# Designing a nanobody against a GlxA family regulator

The target is an Actinomycetes GlxA family transcriptional regulator with an amidase domain: MANSVARRLVMPPHRPGGQAQFVAAPVQVEGEHVLAELMAWALGRLERPLTVADLARRANMSPRHLGRQFRSVSGQAPLQWLLAQRVRRAQELLESTGESVESVARSTGMGTATTLRRQFKRVVGVTPDTYRRSFRGAL

The starting nanobody, numbered sequentially along its chain: QVQLAESGGGLVQPGGSLRLSCSASGGILNIYRMGWYRQAPGKQRELVASIRWDKGGKTNYADSVKGRFTISRDNVEKRVYLEMNNLKPEDTAVYYCNANAFAGQYWGQGTQVTVSS

Predicted starting complex, target first:
């Protein structure tokens, strides 16, 4: 009770208790905080169509500024980063579920199985079917 | 510059053992998975084993190596090991280290493992 009142009176940007670490980090670098929030937002919406314009609008940045920030944090342009996350999610689904390659493509925002197969092979070095077979010994 | 450094490959007789090691350079941030793939001549690359940093260290193995290979990680450094026991001729391949990080995926140059009498 008293802790909550004291924090309110000081007007800190931080939340009390165990959530302080995620709030405290964003205050150090404004651009880094905004980008971290954008990335978290995008990760929750991978299945949806997302463009550079969508990401830039969400972050309140120009596309050029957004591109610079993504390269600084992730080492990749925004759409390349998005593709990497979609492939990561596809790997997780192929390992943990029996979803068809078509369903995985929709769930990860690749659209079609053809697109998923092409991009997955390029990034992971094996096809989605081969990947699944290599790690699905126990059902 | 080398981002993943592999070691421990070599020539071994059937039934023998090898231990592969892979370390990630300090430039790769936020690694959440590392693992090993292999590719034999004329065959497609396949995933051998992987281990997570972000899910309690969950491991996965290809069926062909279960019970013979063990993947492990260093709790302090970004380093992964593959202990390969009871090696068979069909395990002959180039073994590649792979790291999954926030920025994407990284690959080592590979280390040759040859199982031959």
């Amino acid at each position: 009770m008293a802790n909550s009142v004291a924090r309110r009176l000081v007007m800190p940007p931080h939340r009390p208790g165990g959530q302080a670490q995620f709030v405290a980090a964003p205050v150090q670098v404004e651009g880094e905080h905004v980008l971290a929030e954008l990335m978290a937002w995008a990760l929750g919406r991978l299945e949806r169509p997302l463009t550079v314009a969508d990401l830039a609008r969400r972050a309140n940045m120009s596309p050029r500024h957004l591109g610079r920030q993504f390269r600084s944090v992730s080492g990749q342009a925004p759409l390349q980063w998005l593709l990497a996350q979609r492939v990561r999610r596809a790997q997780e689904l192929l390992e943990s579920t029996g979803e068809s390659v078509e369903s995985v493509a929709r769930s990860t925002g690749m659209g079609t199985a053809t697109t998923l197969r092409r991009q997955f092979k390029r990034v992971v070095g094996v096809t989605p079917d081969t990947y699944r077979r290599s790690f699905r010994g126990a059902l | 510059q080398v981002q993943l450094a592999e070691s421990g490959g070599g020539l071994v007789q059937p039934g023998g053992s090898l231990r592969l090691s892979c370390s990630a350079s300090g430039g790769i941030l936020n690694i959440y998975r590392m693992g090993w793939y292999r590719q034999a001549p004329g065959k497609q690359r396949e995933l051998v084993a992987s281990i997570r940093w972000d899910k309690g260290g969950k491991t996965n193995y290809a069926d062909s190596v279960k019970g013979r290979f063990t993947i492990s990680r260093d709790n302090v450094e970004k380093r992964v090991y593959l202990e390969m026991n009871n090696l068979k001729p069909e395990d002959t391949a180039v073994y590649y280290c792979n790291a999954n990080a926030f920025a994407g995926q990284y690959w080592g140059q590979g280390t040759q493992v040859t199982v031959s009498s």

Every structure and binding outcome here is computed rather than measured.

## N100R

The binder's N100, in CDR3, only grazes target Q91. Should we consider N100R a downgrade from the starting design?

Yes, a large predicted downgrade, so the start remains the parent. No reliable binding pose emerges, leaving us to infer that an uncompensated positive charge may sit badly near target R88.

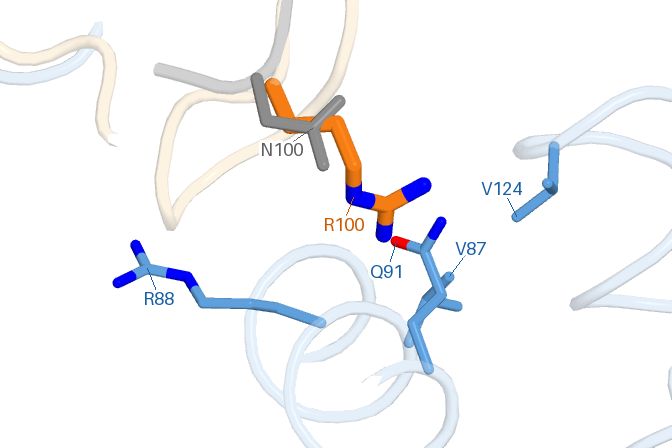
N100R laid onto the parent's pose, with the old side chain gray, the new one orange and target R88 and Q91 blue. In every panel, a dashed line is a polar contact in that particular model; the description keeps to bonds found in a majority of the models.

## A103Y+Q105F

In CDR3, A103 touches target S74 and makes a backbone hydrogen bond to Q76, while binder Q105 hydrogen-bonds to target Q91 and touches V123. How does A103Y+Q105F affect recognition?

Predicted recognition improves, and this candidate becomes the parent. Y103 adds target M39 and V73, and binder F105 lies against target A84, V87, R88, Q91 and V123. The pose shifts, adding polar contacts elsewhere. The rings probably cover nonpolar helix surfaces better, though neither can be credited alone.

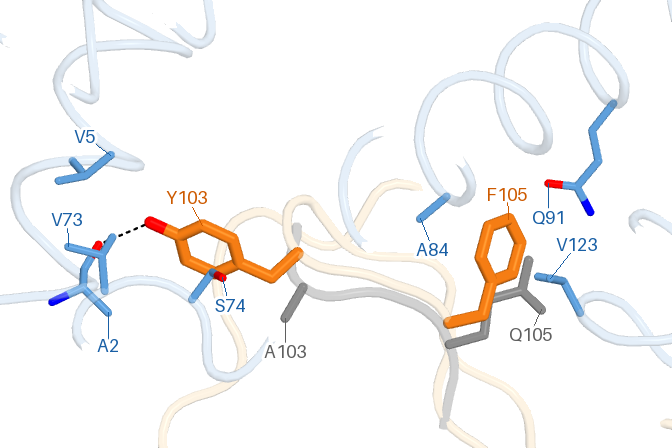
A103Y+Q105F beside target V73, S74, A84, Q91 and V123.

## R33H+G104Q

R33 in CDR1 forms a salt bridge with target E95, and G104 in CDR3 brushes target Q76 and A84. Suppose we swap in R33H+G104Q. Is that an upgrade?

No, a predicted downgrade. H33 manages only a hydrogen bond to E95. Binder Q104 bonds to the backbone of target S74, but the pose shifts and some framework contacts disappear. Losing the charge pair may contribute.

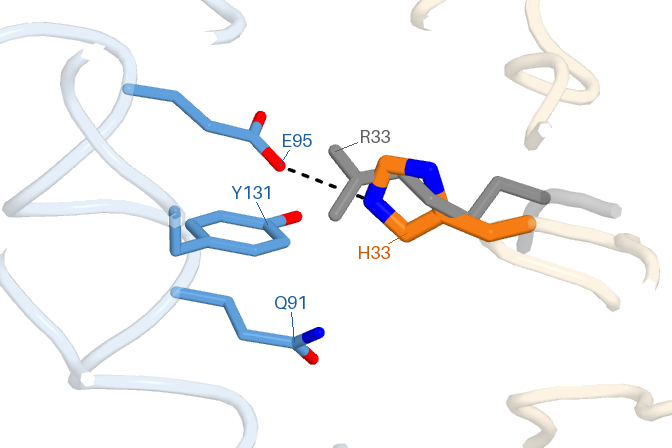
R33H with target Q91, E95 and Y131.

## N30F

N30, in CDR1, has no lasting contact with the target. Does binding get worse or better with N30F?

Better, the prediction says, and the mutation is carried forward. F30 only skims target V10. A ring could shelter some nonpolar surface there, but so faint a contact hardly explains the gain.

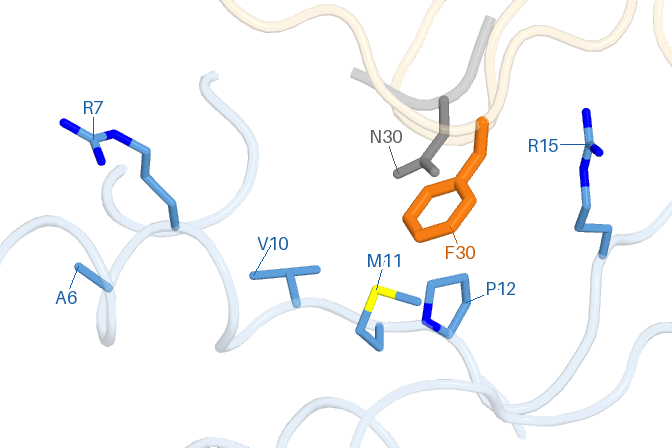
N30F near target R7, V10, M11 and P12.

## N100R+A101S

In the parent's CDR3, N100 now rests against target R88 and hydrogen-bonds to Q91, while binder A101 grazes R88. Is N100R+A101S a step down?

Yes, a steep one in the prediction. The binder cannot be placed with confidence. Arginine alone also fared badly, so repulsion from R88 is plausible without blaming the serine.

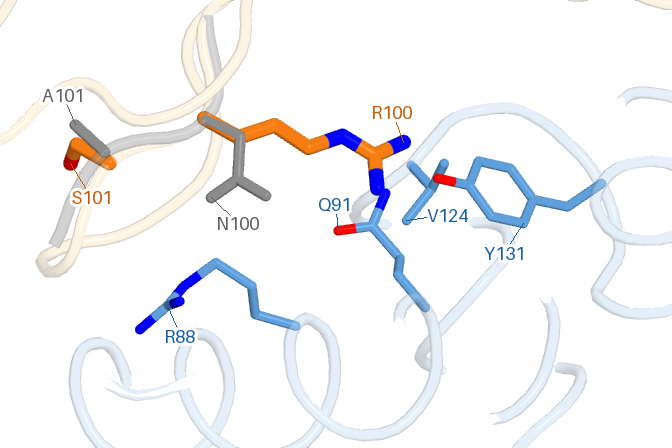
N100R+A101S laid onto the parent's pose, with target R88 and Q91.

## L29E+N100D+F102Y

L29 in CDR1 has no steady partner. In CDR3, N100 meets target R88 and Q91, and F102 nestles among target M39, L43, W81 and Q85. What does L29E+N100D+F102Y do to recognition?

Predicted recognition suffers badly. In a shifted pose, E29 brushes target R7 and R15, D100 scarcely reaches target Q91, and Y102 lies instead against target M11, P13 and R88. The added hydroxyl may suit the original hydrophobic site poorly, although the three effects cannot be separated.

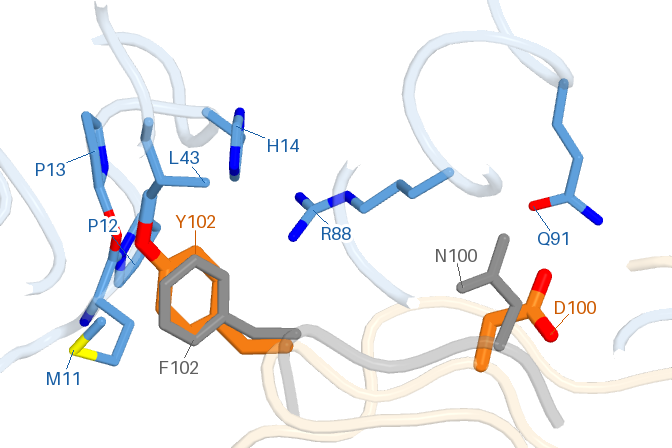
N100D+F102Y with target M11, P13, L43, R88 and Q91.

## Y103H+Y106A

The binder's Y103 leans on target M39 and S74, and Y106, also in CDR3, lightly touches target Q76. Would swapping in Y103H+Y106A be an upgrade?

No, a large computed downgrade. H103 hydrogen-bonds to target S74 and Q76 but loses M39. The pose moves, and binder F102 loses its backbone hydrogen bonds. A smaller, more polar ring may support the loop less well, and removing Y106 may also matter.

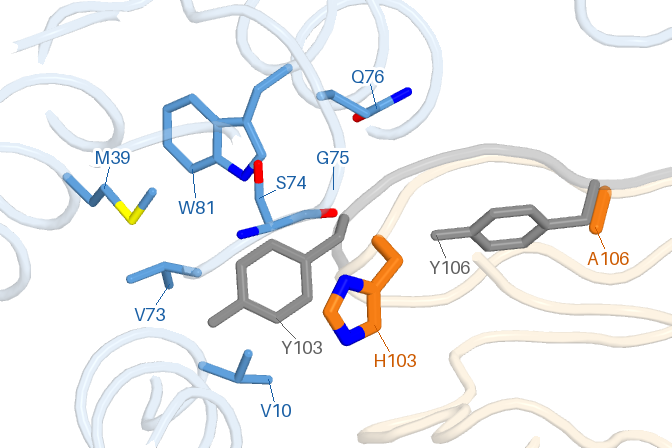
Y103H+Y106A near target M39, S74, Q76 and W81.

## R33K+Y103V+F105V

Binder R33 now pairs with target E92 and E95 and hydrogen-bonds to Y131. In CDR3, Y103 covers target M39 and S74, and F105 the patch around target V87. Is binding worse or better with R33K+Y103V+F105V?

Far worse, by prediction, with no dependable pose. Valine is hydrophobic but probably too short to replace these rings, and lysine may not reproduce arginine's spread of hydrogen bonds.

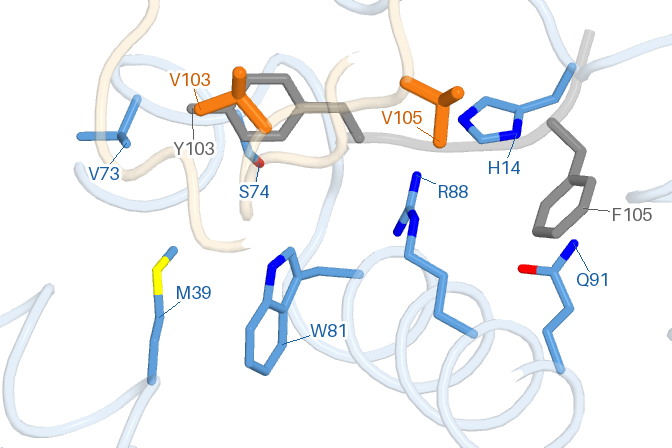
Y103V+F105V with target M39, S74, R88 and Q91.

## Y32D

Y32, in CDR1, lies against target R88. Should Y32D count as a downgrade?

Yes, a predicted downgrade. D32 hardly reaches R88, and binder F102 loses its backbone hydrogen bond to target W81. Opposite charges do not guarantee a salt bridge: here the short acid seems to give up the ring's contact for little in return.

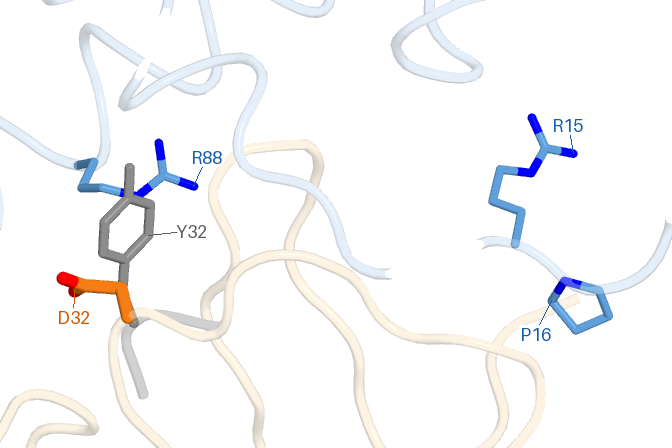
Y32D beside target R15, P16 and R88.

## N100R

Binder N100 still touches target R88 and hydrogen-bonds to Q91. How does N100R alone affect recognition in the current parent?

Predicted recognition suffers greatly, and no trustworthy pose appears. Evidently A101S is not needed for the damage, which again may come from unbalanced positive charge beside R88.

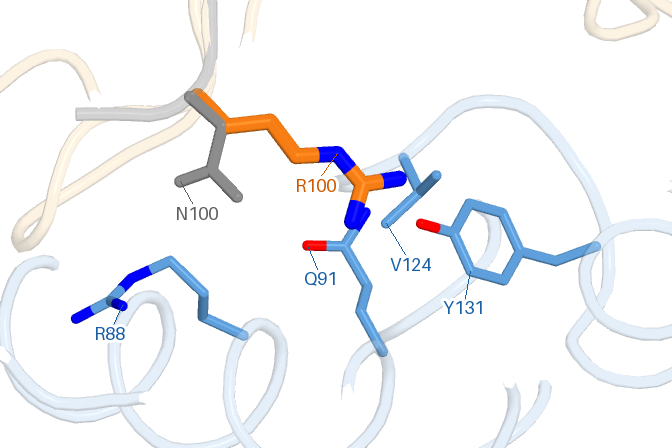
N100R laid onto the parent's pose, near target R88, Q91 and Y131.

## Y32D+K58R+N100R

Binder Y32 and N100 both touch target R88, while K58 in CDR2 has no lasting contact. Suppose we introduce Y32D+K58R+N100R. Is that an upgrade?

Yes, a predicted upgrade, and the new parent. D32 now forms a salt bridge with R88. Binder R100 lies against R88 despite their like charges, hydrogen-bonds to target Q91 and pairs with target E92. Binder R58 just grazes target A138.

Y32D and N100R each hurt this same parent alone. The acid probably offsets the charge of R88 enough to admit the arginine, although a contribution from K58R cannot be excluded.

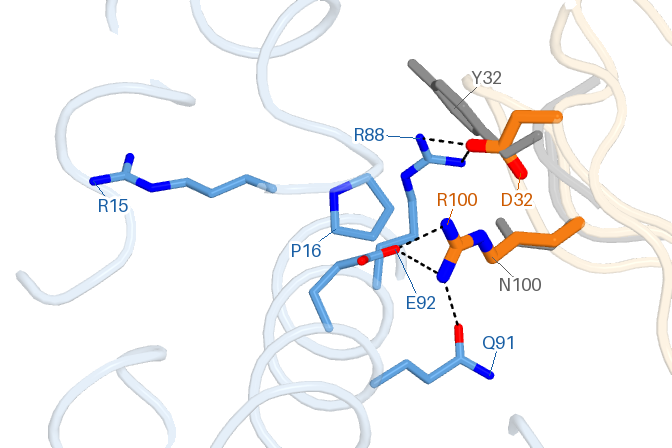
Y32D+N100R with target R88, Q91 and E92.

## Y103P

Y103 in CDR3 contacts target M39, V73 and S74, and its backbone hydrogen-bonds to Q76. Does Y103P make binding worse or better?

Much worse, as modelled, and the pose is uncertain. Proline removes the aromatic ring and the backbone amide hydrogen while constraining the loop, any of which could be responsible.

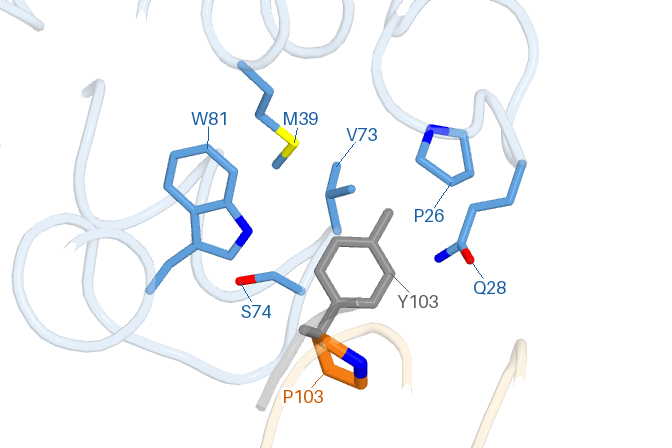
Y103P laid onto the parent's pose, with target M39, V73 and S74.

## A101Q+F102L

In CDR3, the A101 backbone hydrogen-bonds to target R88, while F102 sits against target M39, L43 and W81 and bonds through its backbone to Q85. Is A101Q+F102L a downgrade?

Yes, a large one in the prediction. Both backbone bonds survive, but L102 loses the hydrophobic contacts. Leucine probably fills the site less well, though the glutamine may share the blame.

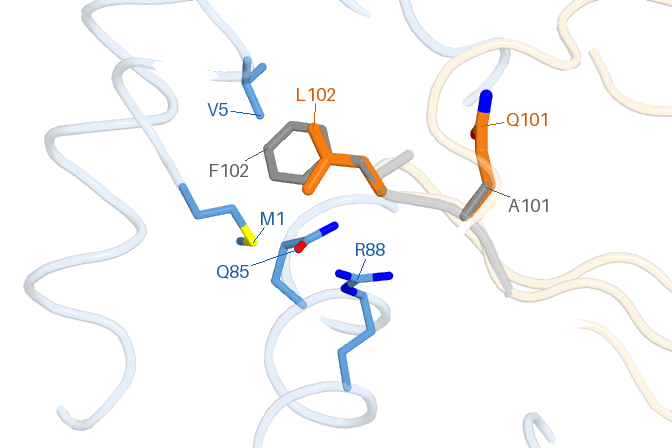
A101Q+F102L, with the parent laid onto the new pose, near target Q85 and R88.

## D32E

D32 in CDR1 holds its salt bridge with target R88. What happens to recognition with D32E?

Predicted recognition falls sharply. E32 keeps the bridge but approaches the negative charge of target E92. Binder R33 and N60 lose hydrogen bonds, even as R100 gains a salt bridge with target E95. The extra methylene may misplace the acid in a crowded network of charges.

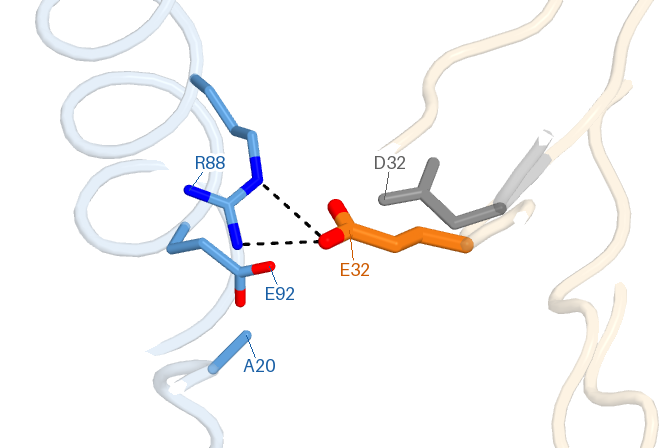
D32E beside target A20, R88 and E92.

## D32F

Binder D32 is still paired with target R88. Would swapping in D32F be an upgrade?

No, a severe predicted downgrade, without a credible pose. Tyrosine works here alongside binder N100, but with R100 present, a neutral ring presumably leaves the neighbouring arginines unbalanced.

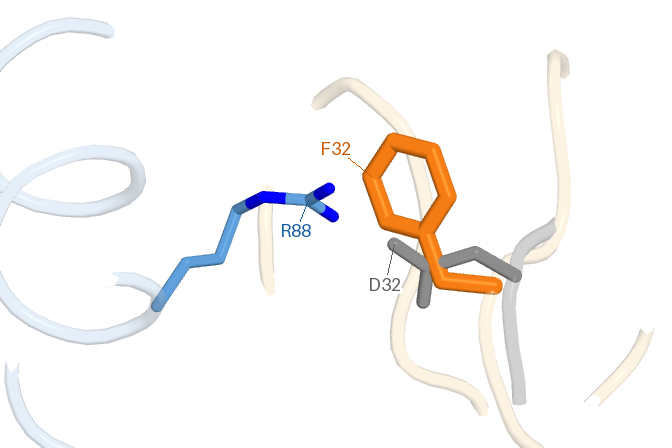
D32F laid onto the parent's pose, beside target R88.

## What this target wants

The best design carries N30F+Y32D+K58R+N100R+A103Y+Q105F. It is predicted to bind far better than the start, with a confidently modelled interface.

Its sequence is: QVQLAESGGGLVQPGGSLRLSCSASGGILFIDRMGWYRQAPGKQRELVASIRWDKGGRTNYADSVKGRFTISRDNVEKRVYLEMNNLKPEDTAVYYCNARAFYGFYWGQGTQVTVSS

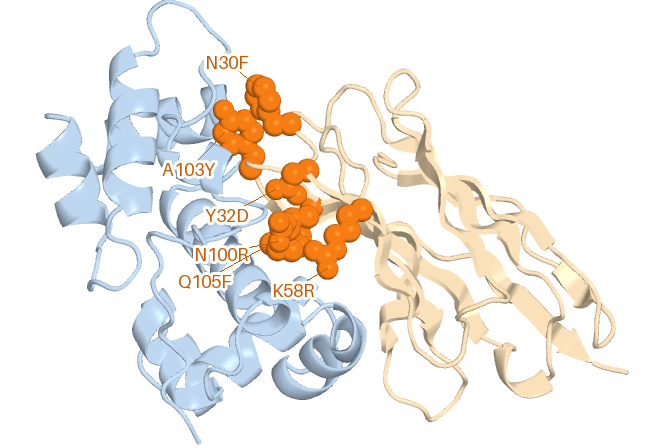
The final complex, with the target pale blue, the binder pale orange and side chains that differ from the start as orange spheres.

The predictions favor an aromatic CDR3: F102 against target M39, L43 and W81, Y103 against target M39, V73 and S74, and F105 across the patch around target V87 and V123. Backbone hydrogen bonds from binder positions 101 to 103 accompany these contacts. Every candidate that replaces these rings fares much worse, although most carry other mutations too.

They also favor matched charges: binder D32 with target R88, binder R100 with target E92, and binder R33 with target E95. The framework extends the interface, with Y37, R45 and W107 around target V124 and V126, and L47 and N60 at target S134 and F135. Phenylalanine at binder position 30 helps for unclear reasons.

On this computed evidence, avoid shrinking the CDR3 rings at the interface, placing proline at 103, or introducing D32 or R100 without the other. Once R100 is present, position 32 favors the short acid over either glutamate or phenylalanine.